User: The target is an HTH hxlR-type domain-containing protein, or one domain of it: MTETAEWVDEHGRIAFDVFARACTSRATLEHVTGRWGILALTALRDGSLRFNALRRRVDGVSEKMLAQTLHALERDGFVHREAQATIPPRVDYTLTPLGEQTAAKLFDLIQFVEGAMPEVVAAQERYDRAKAE

The starting design is a 69-residue minibinder: SDDDDDLIDFLLAVVADYYMENDVEMGENFAEEVYEYFKENYPEVFERYGDFFRRNIRRLIRRFLRDDD

How does it sit on the target?

Expert: All structures and outcomes here are computed, and none is confirmed by measurement. Along binder helix 1, D6 and D9 form salt bridges with target R50, L7 and F10 rest on target loop residues P88 and P89, D17 pairs with target R81, and Y19 and M20 lie against a target helix. Binder helix 3 also meets that loop and helix.

User: What does the mutant M20→V do?

Expert: It is predicted to be neutral. Methionine lies against target A67, Q68 and H71, while the shorter valine reaches only Q68 and H71. The starting design remains the current lead.

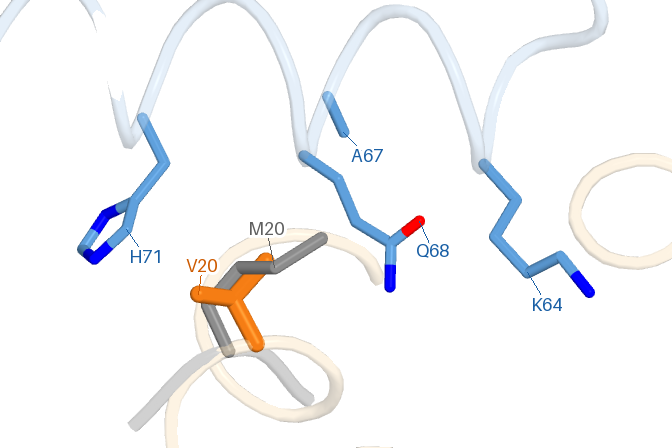
M20→V is shown near target K64, A67, Q68 and H71, with the old side chain gray, the new one orange and target residues blue. Dashes in these pictures mark polar contacts in a single prediction; the description keeps to bonds found in a majority of the models.

User: And D17→Q/M20→V?

Expert: This pair is expected to enhance affinity and becomes the current lead. Glutamine trades the salt bridge with target R81 for a hydrogen bond and packing against it, and valine touches target A67 and H71. Since M20→V alone is neutral, the gain probably comes from the longer, uncharged glutamine, at least alongside valine.

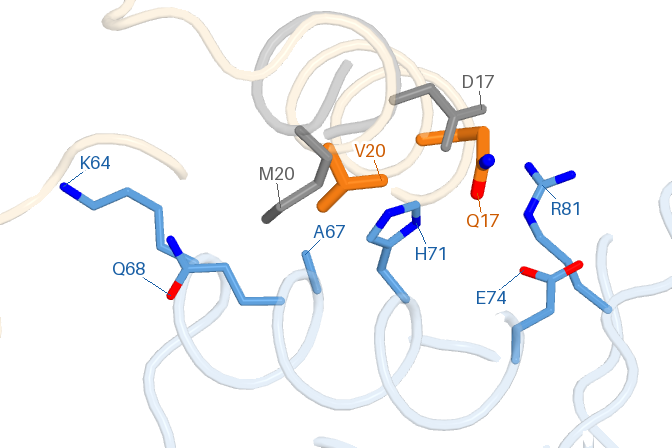
D17→Q/M20→V is shown with target A67, Q68, H71 and R81.

User: What about N29→G?

Expert: No real shift in affinity is predicted, so the change is left behind. Neither residue makes lasting contact with the target from this binder loop.

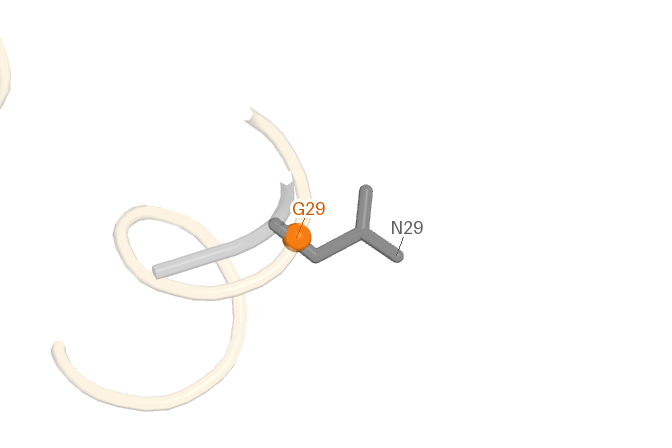
N29→G is shown with no target residue close enough to draw.

User: How does D3→F/D6→F/L12→R fare?

Expert: It is predicted to stabilize the complex, and all three helix 1 changes carry forward. Binder position 3, previously without a steady partner, now lays a ring against target I87 and P88. Binder F6 gives up a salt bridge with target R50 but packs against both R50 and P88. At binder position 12, leucine's packing with target F51 and E63 gives way to arginine's contact with target N52 and salt bridge to E63, despite positive target R55 nearby. Aromatic rings plausibly suit the proline-rich loop, but no single change can be credited.

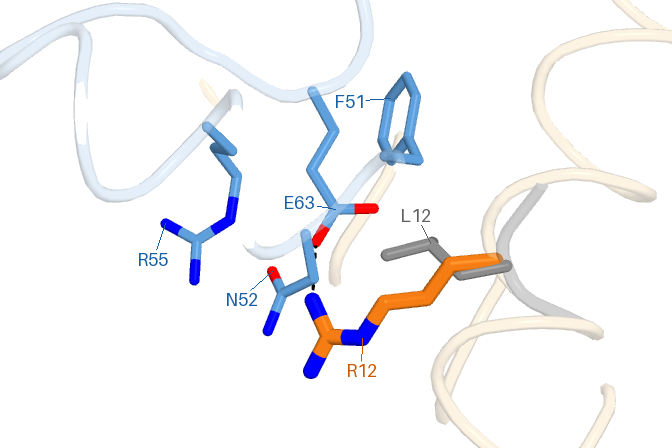
L12→R is shown among target F51, N52, R55 and E63.

User: What happens with F10→V/D68→S?

Expert: The pair is computed to be unfavorable and is dropped. Binder F10 spans target P89, R90 and V91, whereas valine reaches only P89. Binder position 68 just grazes target S62 either way. The lost ring is the likelier cause, though it is not isolated.

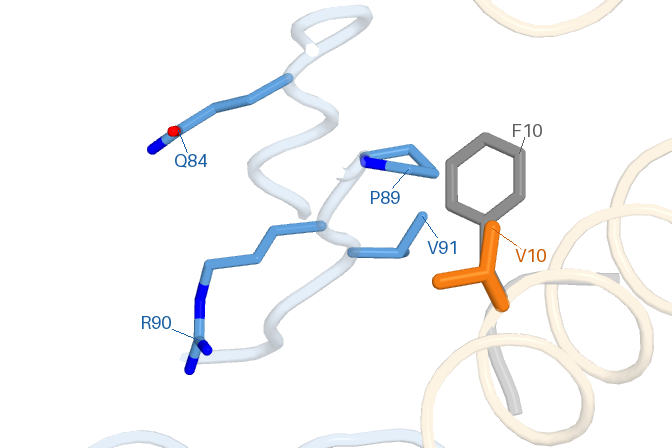
F10→V is shown beside target Q84, P89, R90 and V91.

User: And D67→N?

Expert: The prediction is neutral, and the current lead stands. In the binder's tail, asparagine removes a negative charge near target E63 but also loses a hydrogen bond to that residue's backbone, so the effects may cancel.

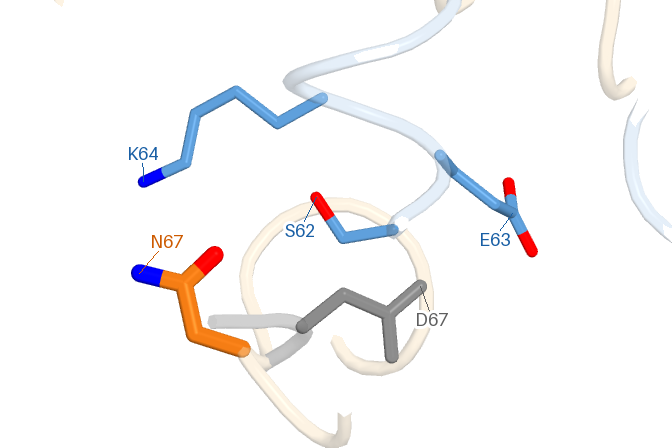
D67→N is shown near target S62, E63 and K64.

User: What does F10→Y do?

Expert: It is predicted to be beneficial and joins the current lead. Tyrosine covers target P89, R90 and V91 just as phenylalanine does. Elsewhere, the backbone of binder A13 gains a hydrogen bond to target R81 and binder E44 meets target A85, while some other contacts fade. The local contacts do not explain why the hydroxyl helps.

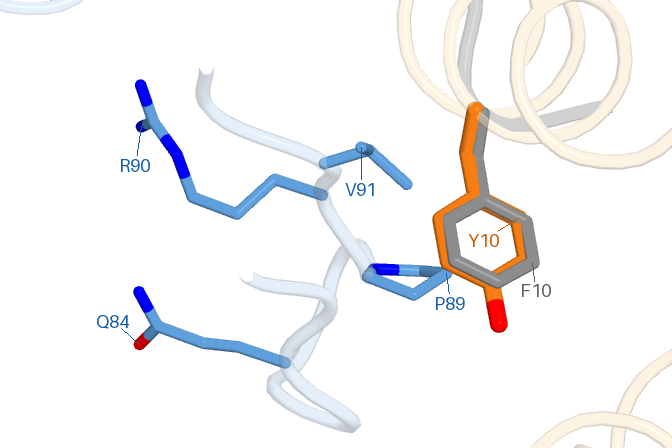
F10→Y is shown with target Q84, P89, R90 and V91.

User: How about Y10→H/A13→R/Y42→R?

Expert: This mutant is expected to reduce affinity sharply and is discarded. In the current lead, Y10 covers target P89 through V91, A13 sits against target F51 and V91, and loop residue Y42 hydrogen-bonds to target R81. The mutant cannot be placed reliably, so its contacts are unknown. Arginines near target R81 could cause crowding and repulsion.

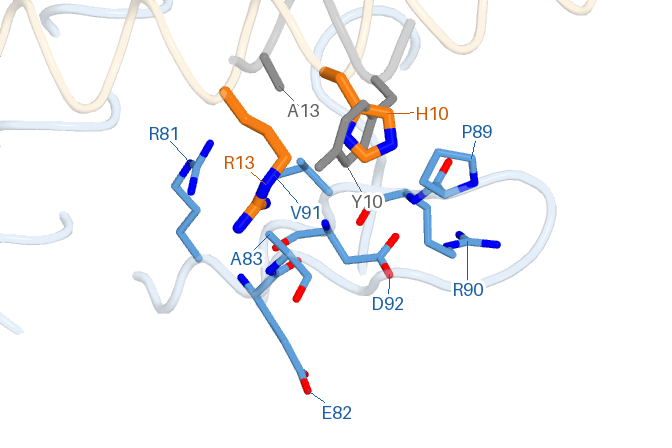
Y10→H/A13→R is laid onto the earlier design's pose, near target R81, P89, R90 and V91.

User: And A13→D?

Expert: The change is computed to be favorable and is kept. Aspartate preserves alanine's packing with target F51 and V91, forms a salt bridge with target R81, and both touches and hydrogen-bonds to target Y93. Binder Q17 shifts its hydrogen bond from target R81 to Y93. A short acid appears to fit here because its charge finds partners beside the nonpolar patch.

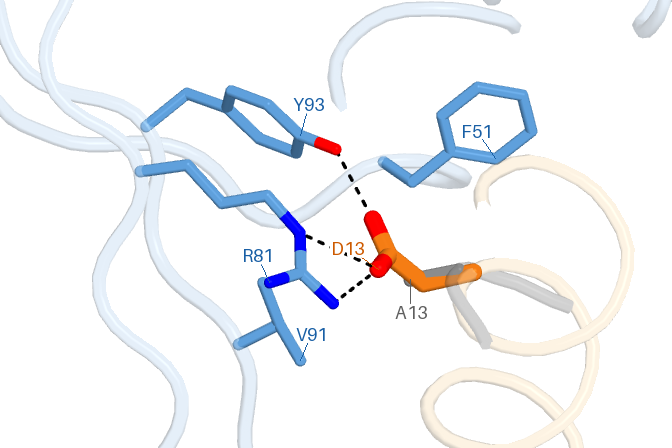
A13→D is shown among target F51, R81, V91 and Y93.

User: What about F3→Y?

Expert: It is predicted to destabilize the complex, so binder F3 stays. Both rings lie on target I87 and P88, leaving no clear explanation in the contacts. The hydroxyl may simply be a poor match for that nonpolar surface.

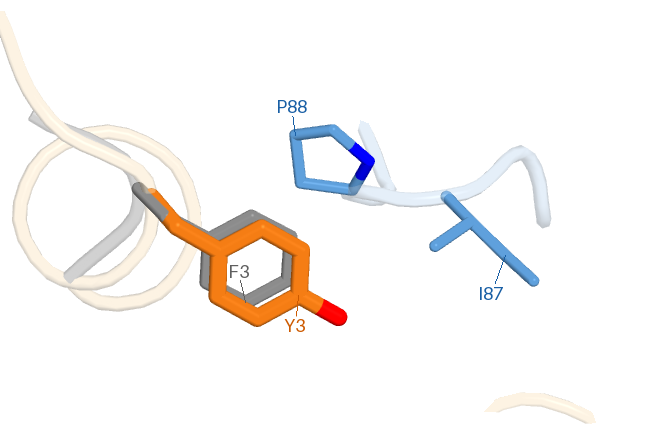
F3→Y is shown against target I87 and P88.

User: What does D69→Q do?

Expert: Affinity is expected to stay about the same, and the change is not kept. Aspartate at the binder's C-terminus has no steady partner, and glutamine only brushes target R55 and G60 through S62.

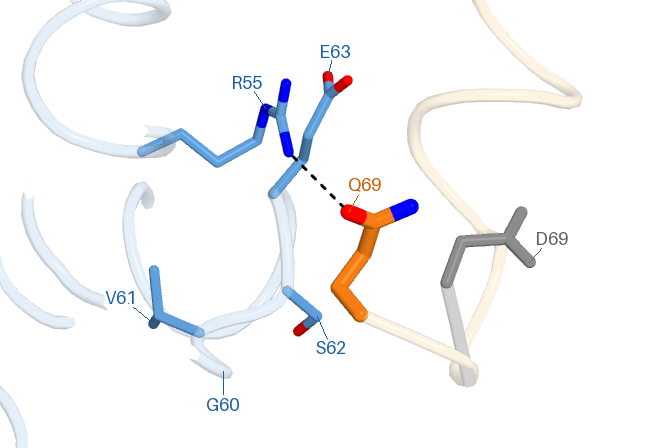
D69→Q is shown near target R55, G60, V61 and S62.

User: And Y10→F?

Expert: This reversal is predicted to be deleterious, so tyrosine remains. Either ring contacts target P89, R90 and V91. The result agrees with the earlier preference for the hydroxyl, again without a contact that accounts for it.

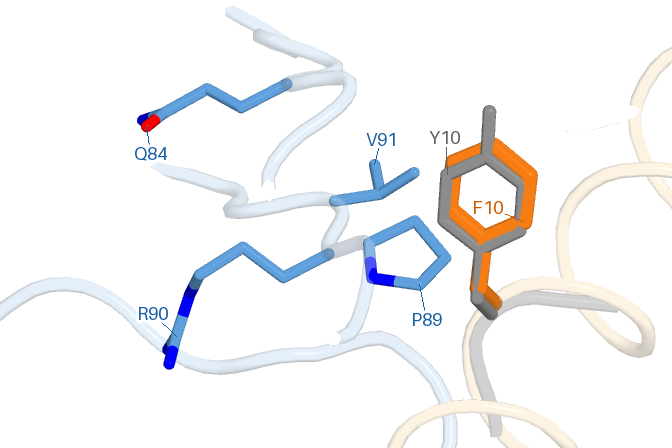
Y10→F is shown beside target Q84, P89, R90 and V91.

User: How does F6→G/L7→A/D13→H fare?

Expert: It is computed to be strongly unfavorable, and the current lead holds. No dependable bound arrangement emerges. The changes strip side chains that cover target R50, P88 and P89 and remove the acid paired with target R81, and glycine may also weaken binder helix 1. Their shares cannot be separated.

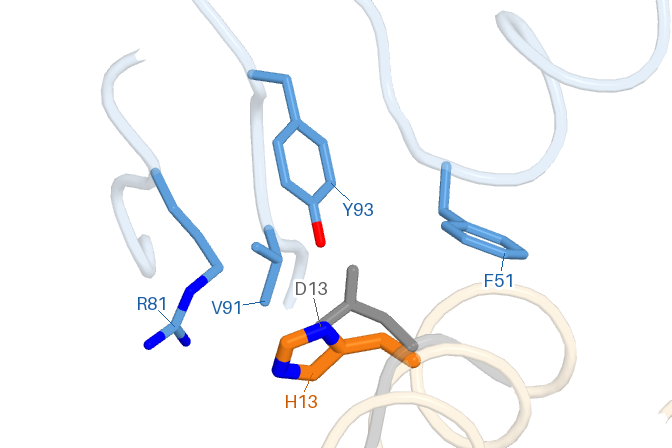
D13→H is shown with target F51, R81, V91 and Y93.

User: What about Y10→F/R12→L/Q17→D?

Expert: Restoring these starting residues is expected to reduce affinity greatly, so none is adopted. Binder F10 holds only target P89, binder L12 loses the salt bridge to target E63 and hydrogen bond to N52, and binder D17 lets go of target R81 and Y93. The drop exceeds that for Y10→F alone, suggesting that binder R12, Q17 or both contribute.

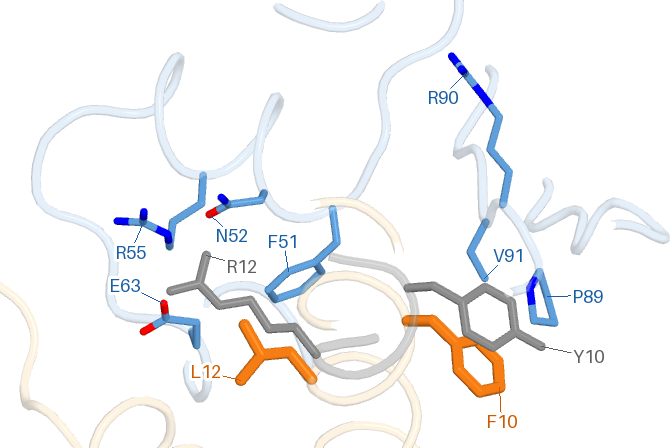
Y10→F/R12→L is shown with target N52, E63, P89, R90 and V91.

User: And N41→K?

Expert: It is predicted to be neutral and is not carried forward. This position in binder helix 2 has no persistent target contact with either side chain.

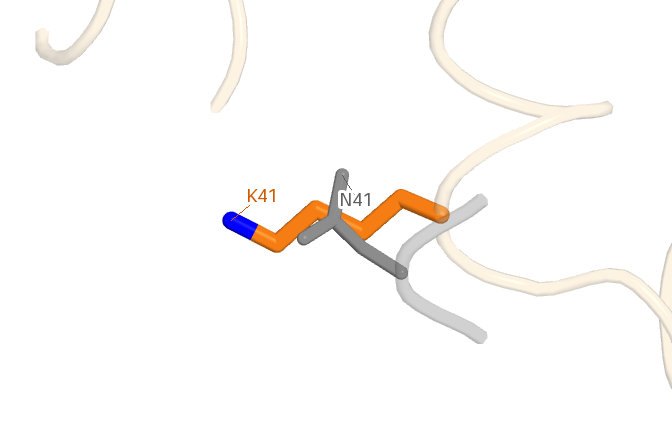
N41→K is shown with no target residue within drawing range.

User: What happens with D13→I?

Expert: It is predicted to destabilize the complex severely, so aspartate stays. Isoleucine still touches target F51 and V91 but cannot form the salt bridge to target R81 or hydrogen bond to Y93. Binder R12 also loses target N52, and binder A16 loses target F51. Nonpolar bulk apparently cannot replace the acid's polar interactions.

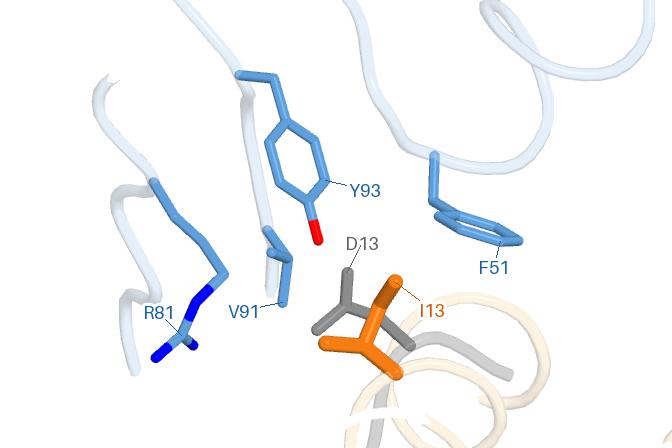
D13→I is shown among target F51, R81, V91 and Y93.

User: And Y10→I?

Expert: It is computed to be highly unfavorable and is rejected. Isoleucine keeps target P89 and V91 but misses R90, and hydrogen bonds from binder R12 and Q17 disappear. A branched aliphatic side chain probably cannot cover this stretch as a broad ring does.

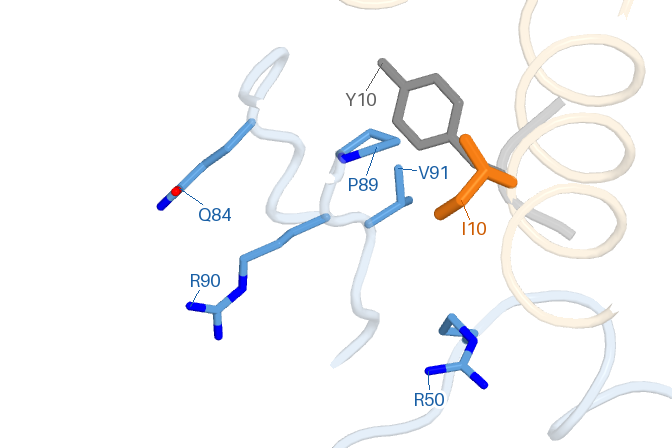
Y10→I is shown near target R50, P89, R90 and V91.

User: Which design is best overall, and what does this target want?

Expert: The best carries D3→F/D6→F/F10→Y/L12→R/A13→D/D17→Q/M20→V. It is expected to enhance affinity greatly over the start, and its interface is modelled with confidence.

Its sequence is: SDFDDFLIDYLRDVVAQYYVENDVEMGENFAEEVYEYFKENYPEVFERYGDFFRRNIRRLIRRFLRDDD

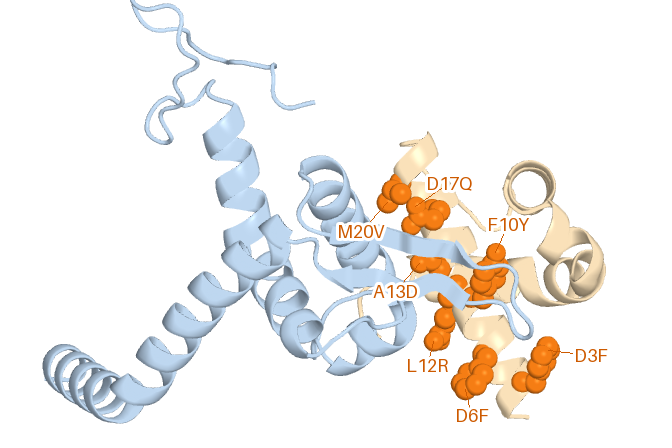
The whole final complex is shown with the target pale blue, the binder pale orange and side chains that differ from the start as orange spheres.

The predictions favor an interface carried by binder helix 1 and supported by helix 3. The clearest preferences are tyrosine at binder position 10, across target P89 through V91, and aspartate at 13, engaging target R81 and Y93, with glutamine beside it at 17. Phenylalanines at binder positions 3 and 6, against the loop around target P88, and arginine at 12, facing target E63, are favored as a group.

The predictions argue against isoleucine at binder positions 10 or 13, removing the hydroxyl at 10 and adding one at 3. Combinations that put arginine or histidine at 13 also fare poorly. The single changes at binder positions 20, 29, 41, 67 and 69 make little predicted difference.